Mutations in a nanobody against an actinomycete carrier domain

The nanobody covered a largely helical face of a carrier domain-containing protein from Actinomycetes, together with the loop beside it. This surface had a hydrophobic middle of isoleucine, leucine and methionine, bordered by threonines and glutamates. All the structures and binding effects described here came from computation, and none was measured.

Target: MSDRKTQADIEDDLRKVIAEIFPHQQVELTSATPLFNGGLSLNSTQMIELTLAFETFYDIELEPELLTTENFATLGSLSELLEELLDDEVSPV

Starting nanobody (VHH): EVQLLESGGGLVQPGGSLRLSCAASGRTFSDYVMGWFRQAPGKGREFVATIDPDGDDTYYGDSVKGRFTISRDNSKNTAYLQMNSLRAEDTAVYYCAAFQWEPDGSGRLKLSRYWGQGTQVTVSS

Backbone model:
Amino acid sequence: MSDRKTQADIEDDLRKVIAEIFPHQQVELTSATPLFNGGLSLNSTQMIELTLAFETFYDIELEPELLTTENFATLGSLSELLEELLDDEVSPV
Amino acid sequence: EVQLLESGGGLVQPGGSLRLSCAASGRTFSDYVMGWFRQAPGKGREFVATIDPDGDDTYYGDSVKGRFTISRDNSKNTAYLQMNSLRAEDTAVYYCAAFQWEPDGSGRLKLSRYWGQGTQVTVSS
Repeated sequence: MSDRKTQADIEDDLRKVIAEIFPHQQVELTSATPLFNGGLSLNSTQMIELTLAFETFYDIELEPELLTTENFATLGSLSELLEELLDDEVSPV
Repeated sequence: EVQLLESGGGLVQPGGSLRLSCAASGRTFSDYVMGWFRQAPGKGREFVATIDPDGDDTYYGDSVKGRFTISRDNSKNTAYLQMNSLRAEDTAVYYCAAFQWEPDGSGRLKLSRYWGQGTQVTVSS
């Protein structure tokens, strides 16, 4: 069994990040919740703030070609991207 | 598309203050989220602050909240970082950054990031 974070774990992390940077946001966050076209309805600036916040949270920097609206479409799609990226950084003990 | 040049770094005693400036040249400064990051020797880059294009919203890293203030003057194409109550751990190269979601030529949007060359801040007695 893998000890890495799952997509569900990452979605939980991102809910915490979103609550910290957007403390007045009341939208329920599920895997299907859109980030910018509906749902959270983030504007371009808020999408940048979210990106910077989760990069800080995970101590990573996404490559420019991965910073796309397709990858950021929903909480689920972003979490799936992060799951793949964080899996590559897991160190064996 | 945008070139950023930091200034205002230097040597300062603990408890002191500095104001960094980031002059932007090139296209449409008022379309960018502006930010400050820092990197101490042997460490990764740390988020310091960002400010929305119109200046209404600011965000800060936990280690600088209450001590640092980001601002911008769109008429001068300049962003600022006021650093107060400086500590030894604030010693780093400070980088200005600009961010924008842009079309990528295929009808999709991507985040573009532009970085300055950095200015050294040293907090030492």

Residues are numbered sequentially along each chain, not by an antibody scheme. In the starting model, the binder's CDR3 lay across the target's hydrophobic middle, with F99, W101 and L111 all against target I48. Binder R113 and the framework residue R45 formed salt bridges with target E55 and E61, respectively, while CDR2 sat over target T45 and E49. Each mutant was made from the best design so far, called the parent, and compared with it.

1. Of the starting design and the Q100→A + L109→T + K110→S mutant, the better predicted binder was the mutant. All three mutations shortened CDR3 side chains. A100 grazed target I48 as the glutamine had, T109 lay more lightly on target T69 than the leucine, and S110 brushed target P64 as well as L67. In CDR2, T50 and D52 lost some packing against the target. These contacts did not explain the gain, and no single mutation could be credited. All three were carried forward.

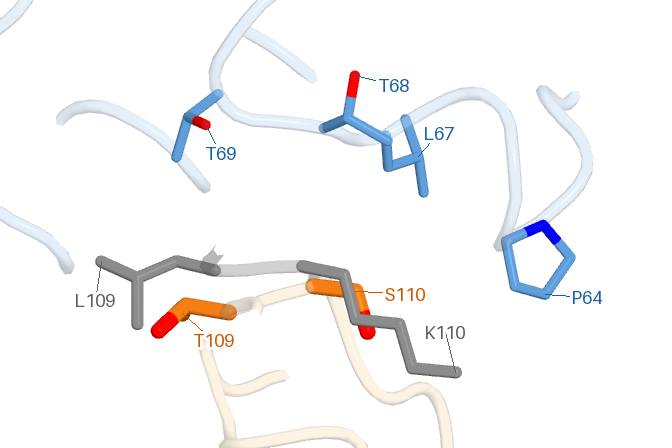
L109→T and K110→S near target P64, L67, T68 and T69, with old side chains in gray, new ones in orange and target residues in blue. In every panel, a dashed line is a polar contact in that particular model; the discussion ignores those that don't recur across predictions.

2. Versus the parent, the F99→L mutant was predicted to be about as good a binder. Leucine at this CDR3 position rested against target I48 and L52, just as phenylalanine had. The patch apparently accepted an aliphatic side chain as readily as an aromatic ring. The parent stayed as it was.

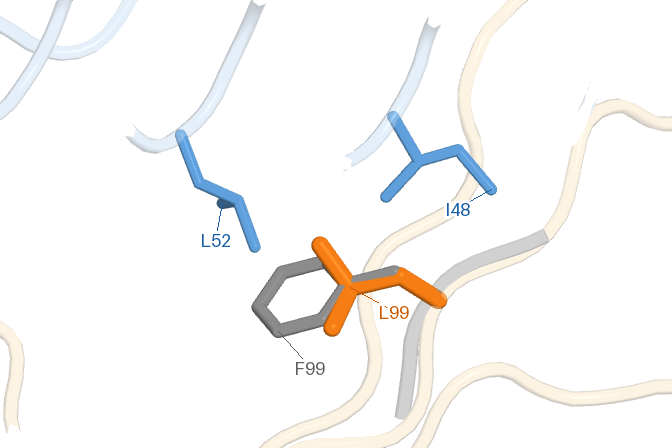
F99→L beside target I48 and L52.

3. For L111→V, the computed consequence for complex formation was a large loss. In the parent, this CDR3 leucine nestled among target I48, T51 and L67, whereas the mutant could not be placed on the target reliably. Valine is also hydrophobic, but it is shorter and branches nearer the backbone, so it probably could not fill the same space. L111 was retained.

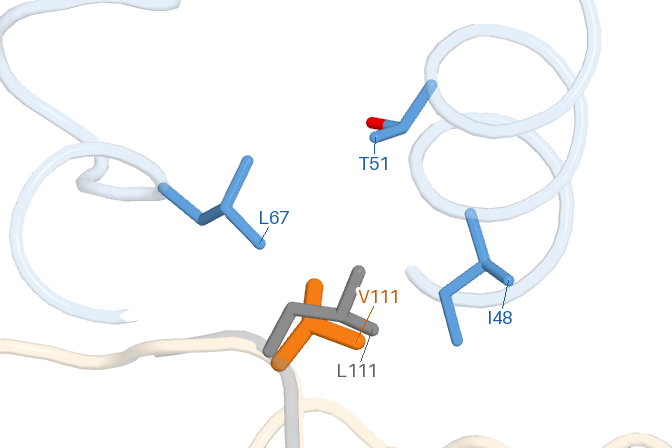
L111→V among target I48, T51 and L67.

4. In predicted binding, the D52→Y mutant was severely impaired. The CDR2 aspartate had made only glancing contact with target T45, yet with tyrosine there the modelling found no convincing complex. A bulky ring may not have fitted between CDR2 and the target helix, since a light contact need not mean spare room. The mutation was dropped.

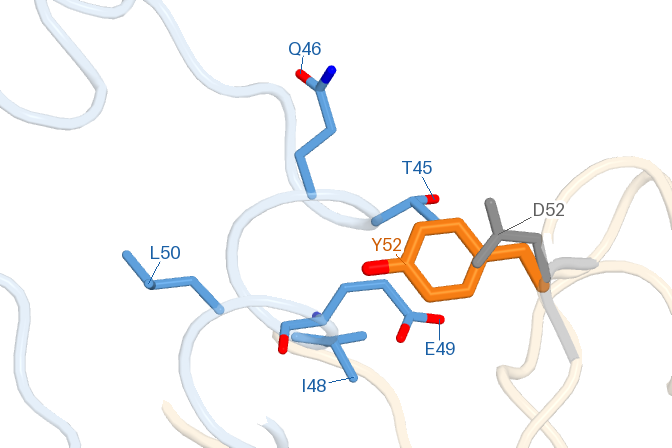
D52→Y, laid onto the parent's pose, near target T45, Q46, I48, E49 and L50.

5. The V33→I + Y59→H + A100→V mutations reduced predicted affinity for the target. In CDR1, I33 kept the valine's contacts with target T45 and I48. In CDR2, the tyrosine had lain against target I21 and E49, but H59 only skimmed E49, and in CDR3, V100 made no consistent contact. Losing the tyrosine's broad surface was a plausible cause, though the three mutations were not separated. None was kept.

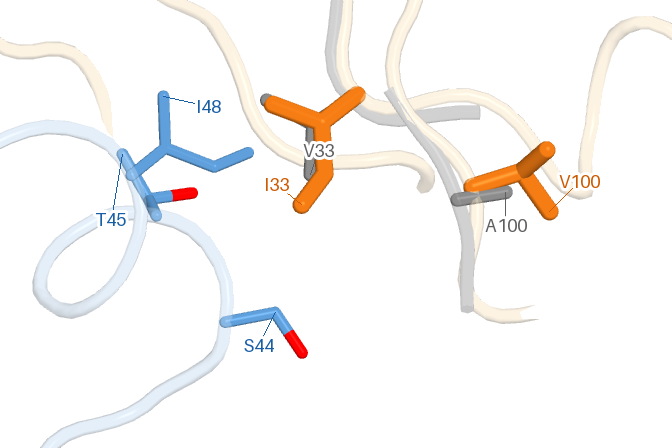
V33→I and A100→V near target S44, T45 and I48, with the parent laid onto the mutant's pose.

6. Between the parent and the F99→L + G105→S + R108→H mutant, the predictions preferred the mutant. H108 replaced the arginine's salt bridge to target E70 with a hydrogen bond and close packing against the same residue. L99 held target I48 but not L52, and position 105 stayed clear of the target before and after. Binder D52 also settled back against target T45. Since F99→L alone had been neutral, the gain may have come from the other CDR3 mutations or from the combination. This mutant became the parent.

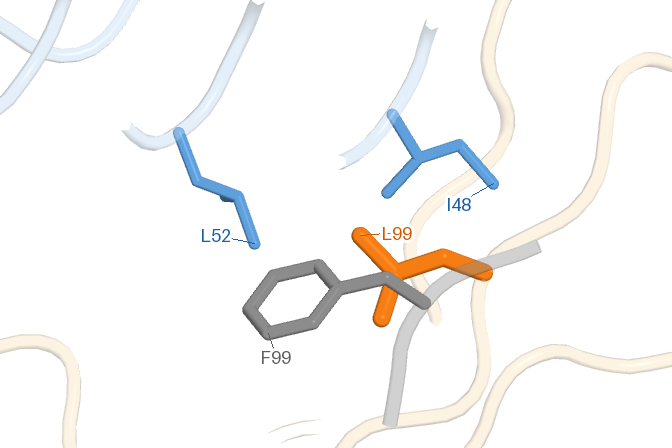
F99→L with target I48 and L52.

7. Against the new parent, the L99→R mutant was expected to be a much weaker binder. The leucine had covered target I48, and the arginine mutant gave no dependable binding mode. Although target E55 lay nearby, a charged group was probably too costly to bury on a hydrophobic patch that had accepted both phenylalanine and leucine. L99 stayed.

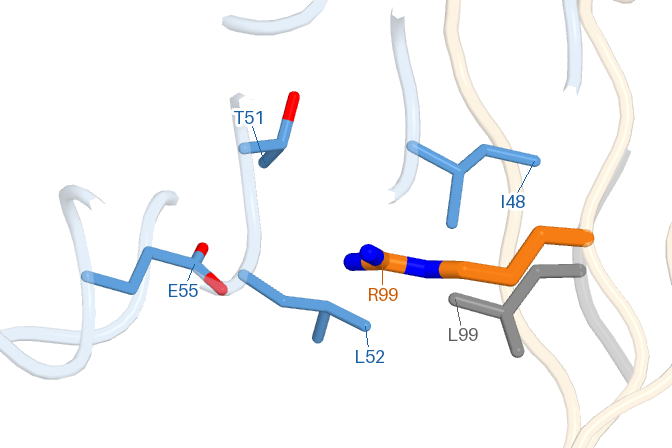
L99→R near target I48, T51, L52 and E55.

8. The modelled effect of V33→L + Y59→E + R113→H on complex formation was a loss. R113 had paired with target E55 and donated a hydrogen bond to the backbone of target L62; H113 did neither and lay against target I48, P64 and L67 instead. L33 kept only a faint contact with target T45, and E59 left target E49 to graze N43 and T45. The whole nanobody shifted, gaining framework contacts through F37 and F47 but breaking the salt bridge from its R45 to target E61 and the hydrogen bond from its T50 to target E49. The new hydrophobic contacts apparently did not make up for what was lost, and the parent was kept.

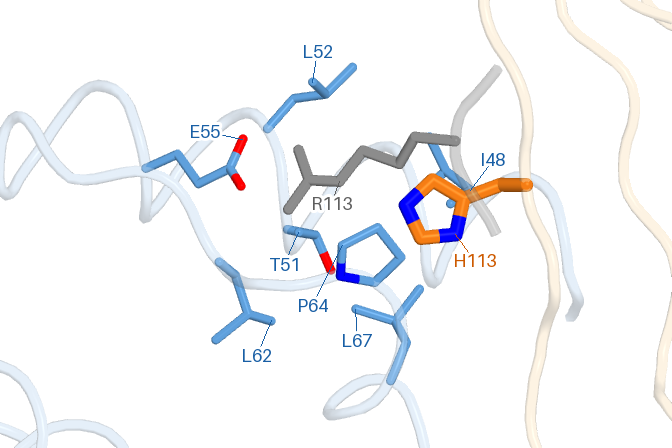
R113→H among target I48, T51, L52, E55, L62, P64 and L67.

9. As modelled, binding by the A100→M mutant was impaired. Methionine only brushed target I48, as alanine had, so its extra length bought no real contact. Binder P53 moved against target T45, which did not explain the decline. The larger side chain may have disturbed the shape of CDR3 between L99 and W101. Alanine was retained.

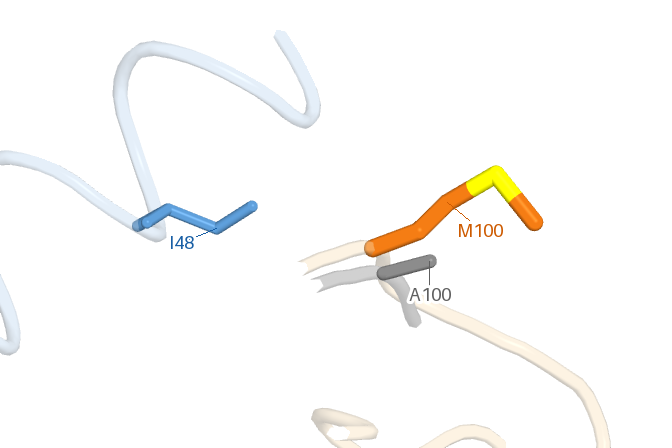
A100→M beside target I48.

10. The R113→S mutation sharply reduced predicted affinity, leaving no trustworthy model of the complex. Serine has neither the charge to pair with target E55 nor, most likely, the reach to bond with the backbone of target L62. As a lone mutation, it pointed to this arginine as an anchor, in keeping with the earlier histidine mutant. R113 stayed.

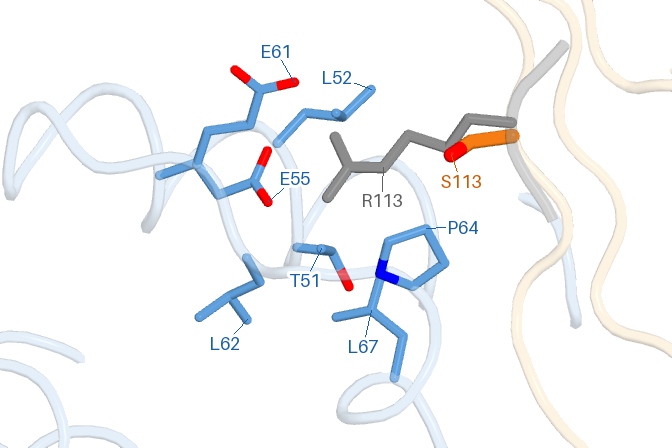
R113→S near target T51, L52, E55, E61, L62, P64 and L67.

11. Of the parent and the L99→F + H108→R + T109→L mutant, the better computed binder was the parent. These mutations restored three starting residues. F99 regained target L52, but R108 made no lasting contact where the histidine had bonded to target E70. T109 had rested on target T69 and formed a backbone-to-backbone hydrogen bond with it, whereas L109 merely grazed target L67. Binder W101 also lost target F72. A loosened hold on the target loop was the likeliest explanation, and the reversions were discarded.

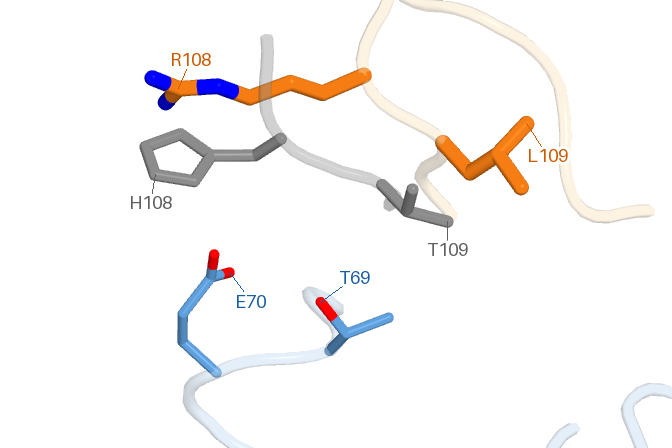
T109→L and H108→R beside target T69 and E70.

12. Versus the parent, the P53→L + Y59→D + R113→F mutant was probably a far weaker binder, with no credible position on the target. P53 had only skimmed target T45, but Y59 had lain against target E49, where an aspartate would risk repulsion. Phenylalanine could not reproduce the bonds from R113 to target E55 and L62. That loss alone might have sufficed, given the serine result, so little could be concluded about the CDR2 mutations. The parent was unchanged.

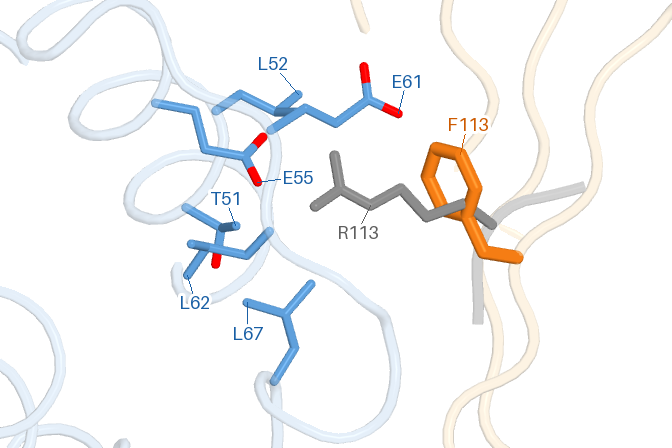
R113→F, laid onto the parent's pose, near target T51, L52, E55, E61, L62 and L67.

13. For S112→H, the predicted consequence for complex formation was a gain. This CDR3 serine, between L111 and R113, had made no persistent contact with the target, while histidine reached target P64. A flat ring sits well against a proline, and it probably extended the interface without disturbing its neighbors. H112 was carried forward.

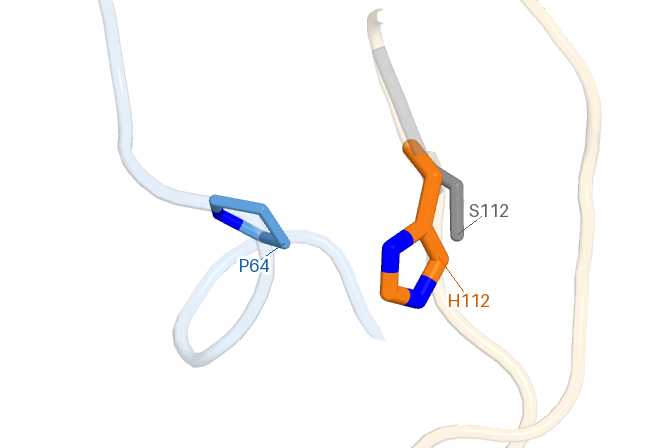
S112→H beside target P64.

14. Modelled binding of the T109→H mutant was greatly impaired. The backbone hydrogen bond to target T69 survived, but the threonine's packing against that residue did not. Binder W101 also lost a hydrogen bond to the backbone of target S44. The ring may have fitted poorly enough to unsettle the rest of CDR3, though these modest changes did not fully account for so large a drop. T109 was retained.

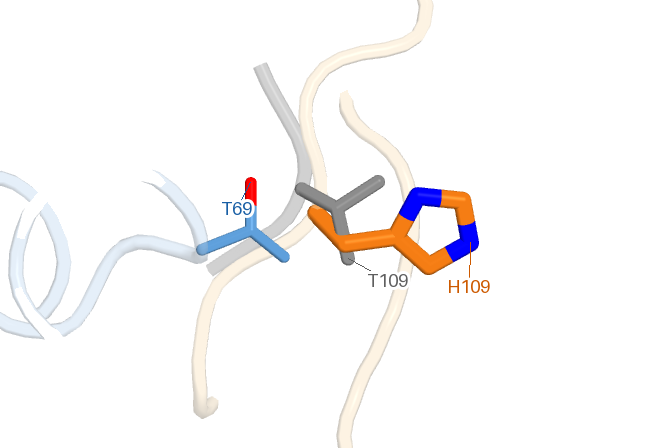
T109→H beside target T69.

15. The D52→N mutation enhanced predicted affinity for the target. Asparagine kept the contact with target T45 while removing a negative charge close to target E49. Unlike tyrosine, it did so with almost no change in size, and relief of repulsion was the likely benefit. Binder Y59 regained target I21, but there were costs: binder D57 came close to target E49, T50 lost its hydrogen bond to that glutamate, and L99 and W101 lost contact with target L52 and T68, respectively. The mutant became the parent.

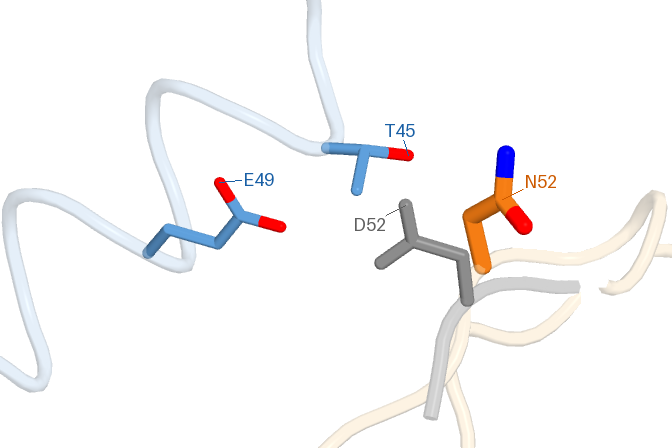
D52→N near target T45 and E49.

16. Of the parent and the D57→T + T109→I + H112→I mutant, neither was clearly the better predicted binder. T57 removed another negative charge near target E49 and touched it only lightly. I109 preserved both the backbone bond and the packing with target T69, and I112 still met target P64, while binder S110 lost contact with target T68. Isoleucine branches at the beta carbon as threonine does, which may explain why it kept a fit that leucine and histidine lacked. Opposing effects could have cancelled, however. The parent stood.

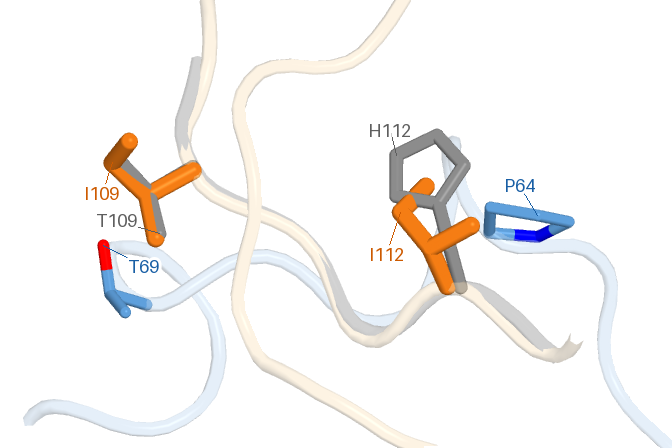
T109→I and H112→I beside target P64 and T69.

The best design overall was mutant 15, which carried D52→N + F99→L + Q100→A + G105→S + R108→H + L109→T + K110→S + S112→H. It was predicted to bind far better than the starting nanobody, and its interface was modelled with confidence.

Final nanobody: EVQLLESGGGLVQPGGSLRLSCAASGRTFSDYVMGWFRQAPGKGREFVATINPDGDDTYYGDSVKGRFTISRDNSKNTAYLQMNSLRAEDTAVYYCAALAWEPDSSGHTSLHRYWGQGTQVTVSS

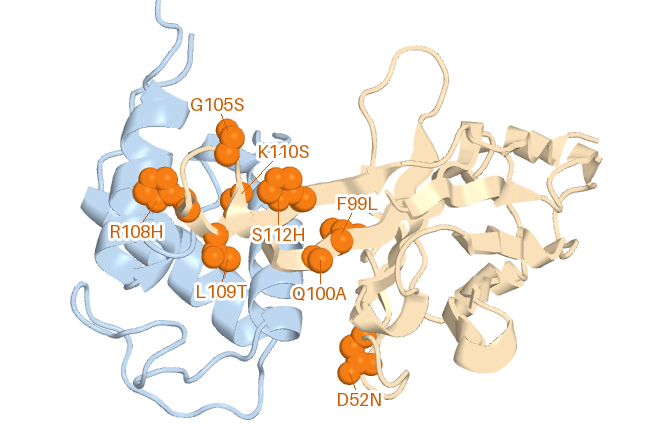
The whole final complex, with the target in pale blue, the binder in pale orange and the side chains that differ from the start as orange spheres.

For this target, the predictions favored a hydrophobic CDR3 centered on target I48, with leucine or phenylalanine at binder position 99 and the full length of leucine at 111. Binder W101 spanned target S44 to F72 in the final model, though it was never mutated. Beside this core, the predictions favored arginine at 113, bonding to target E55 and the L62 backbone. Along the target loop, the preferred designs had histidine at 108 for E70, a beta-branched residue at 109 for T69, and a side chain at 112 large enough to reach P64. Backbone hydrogen bonds from binder T109 and L111 to target T69 and L67 accompanied these contacts.

Near target T45 and E49, the predictions favored a small, neutral asparagine at binder position 52, and they supported keeping V33 and Y59, although those two were only changed in combinations. They weighed against a charge at 99, a shorter side chain at 111, bulk at 52 or 100, histidine at 109, and every tested replacement of R113.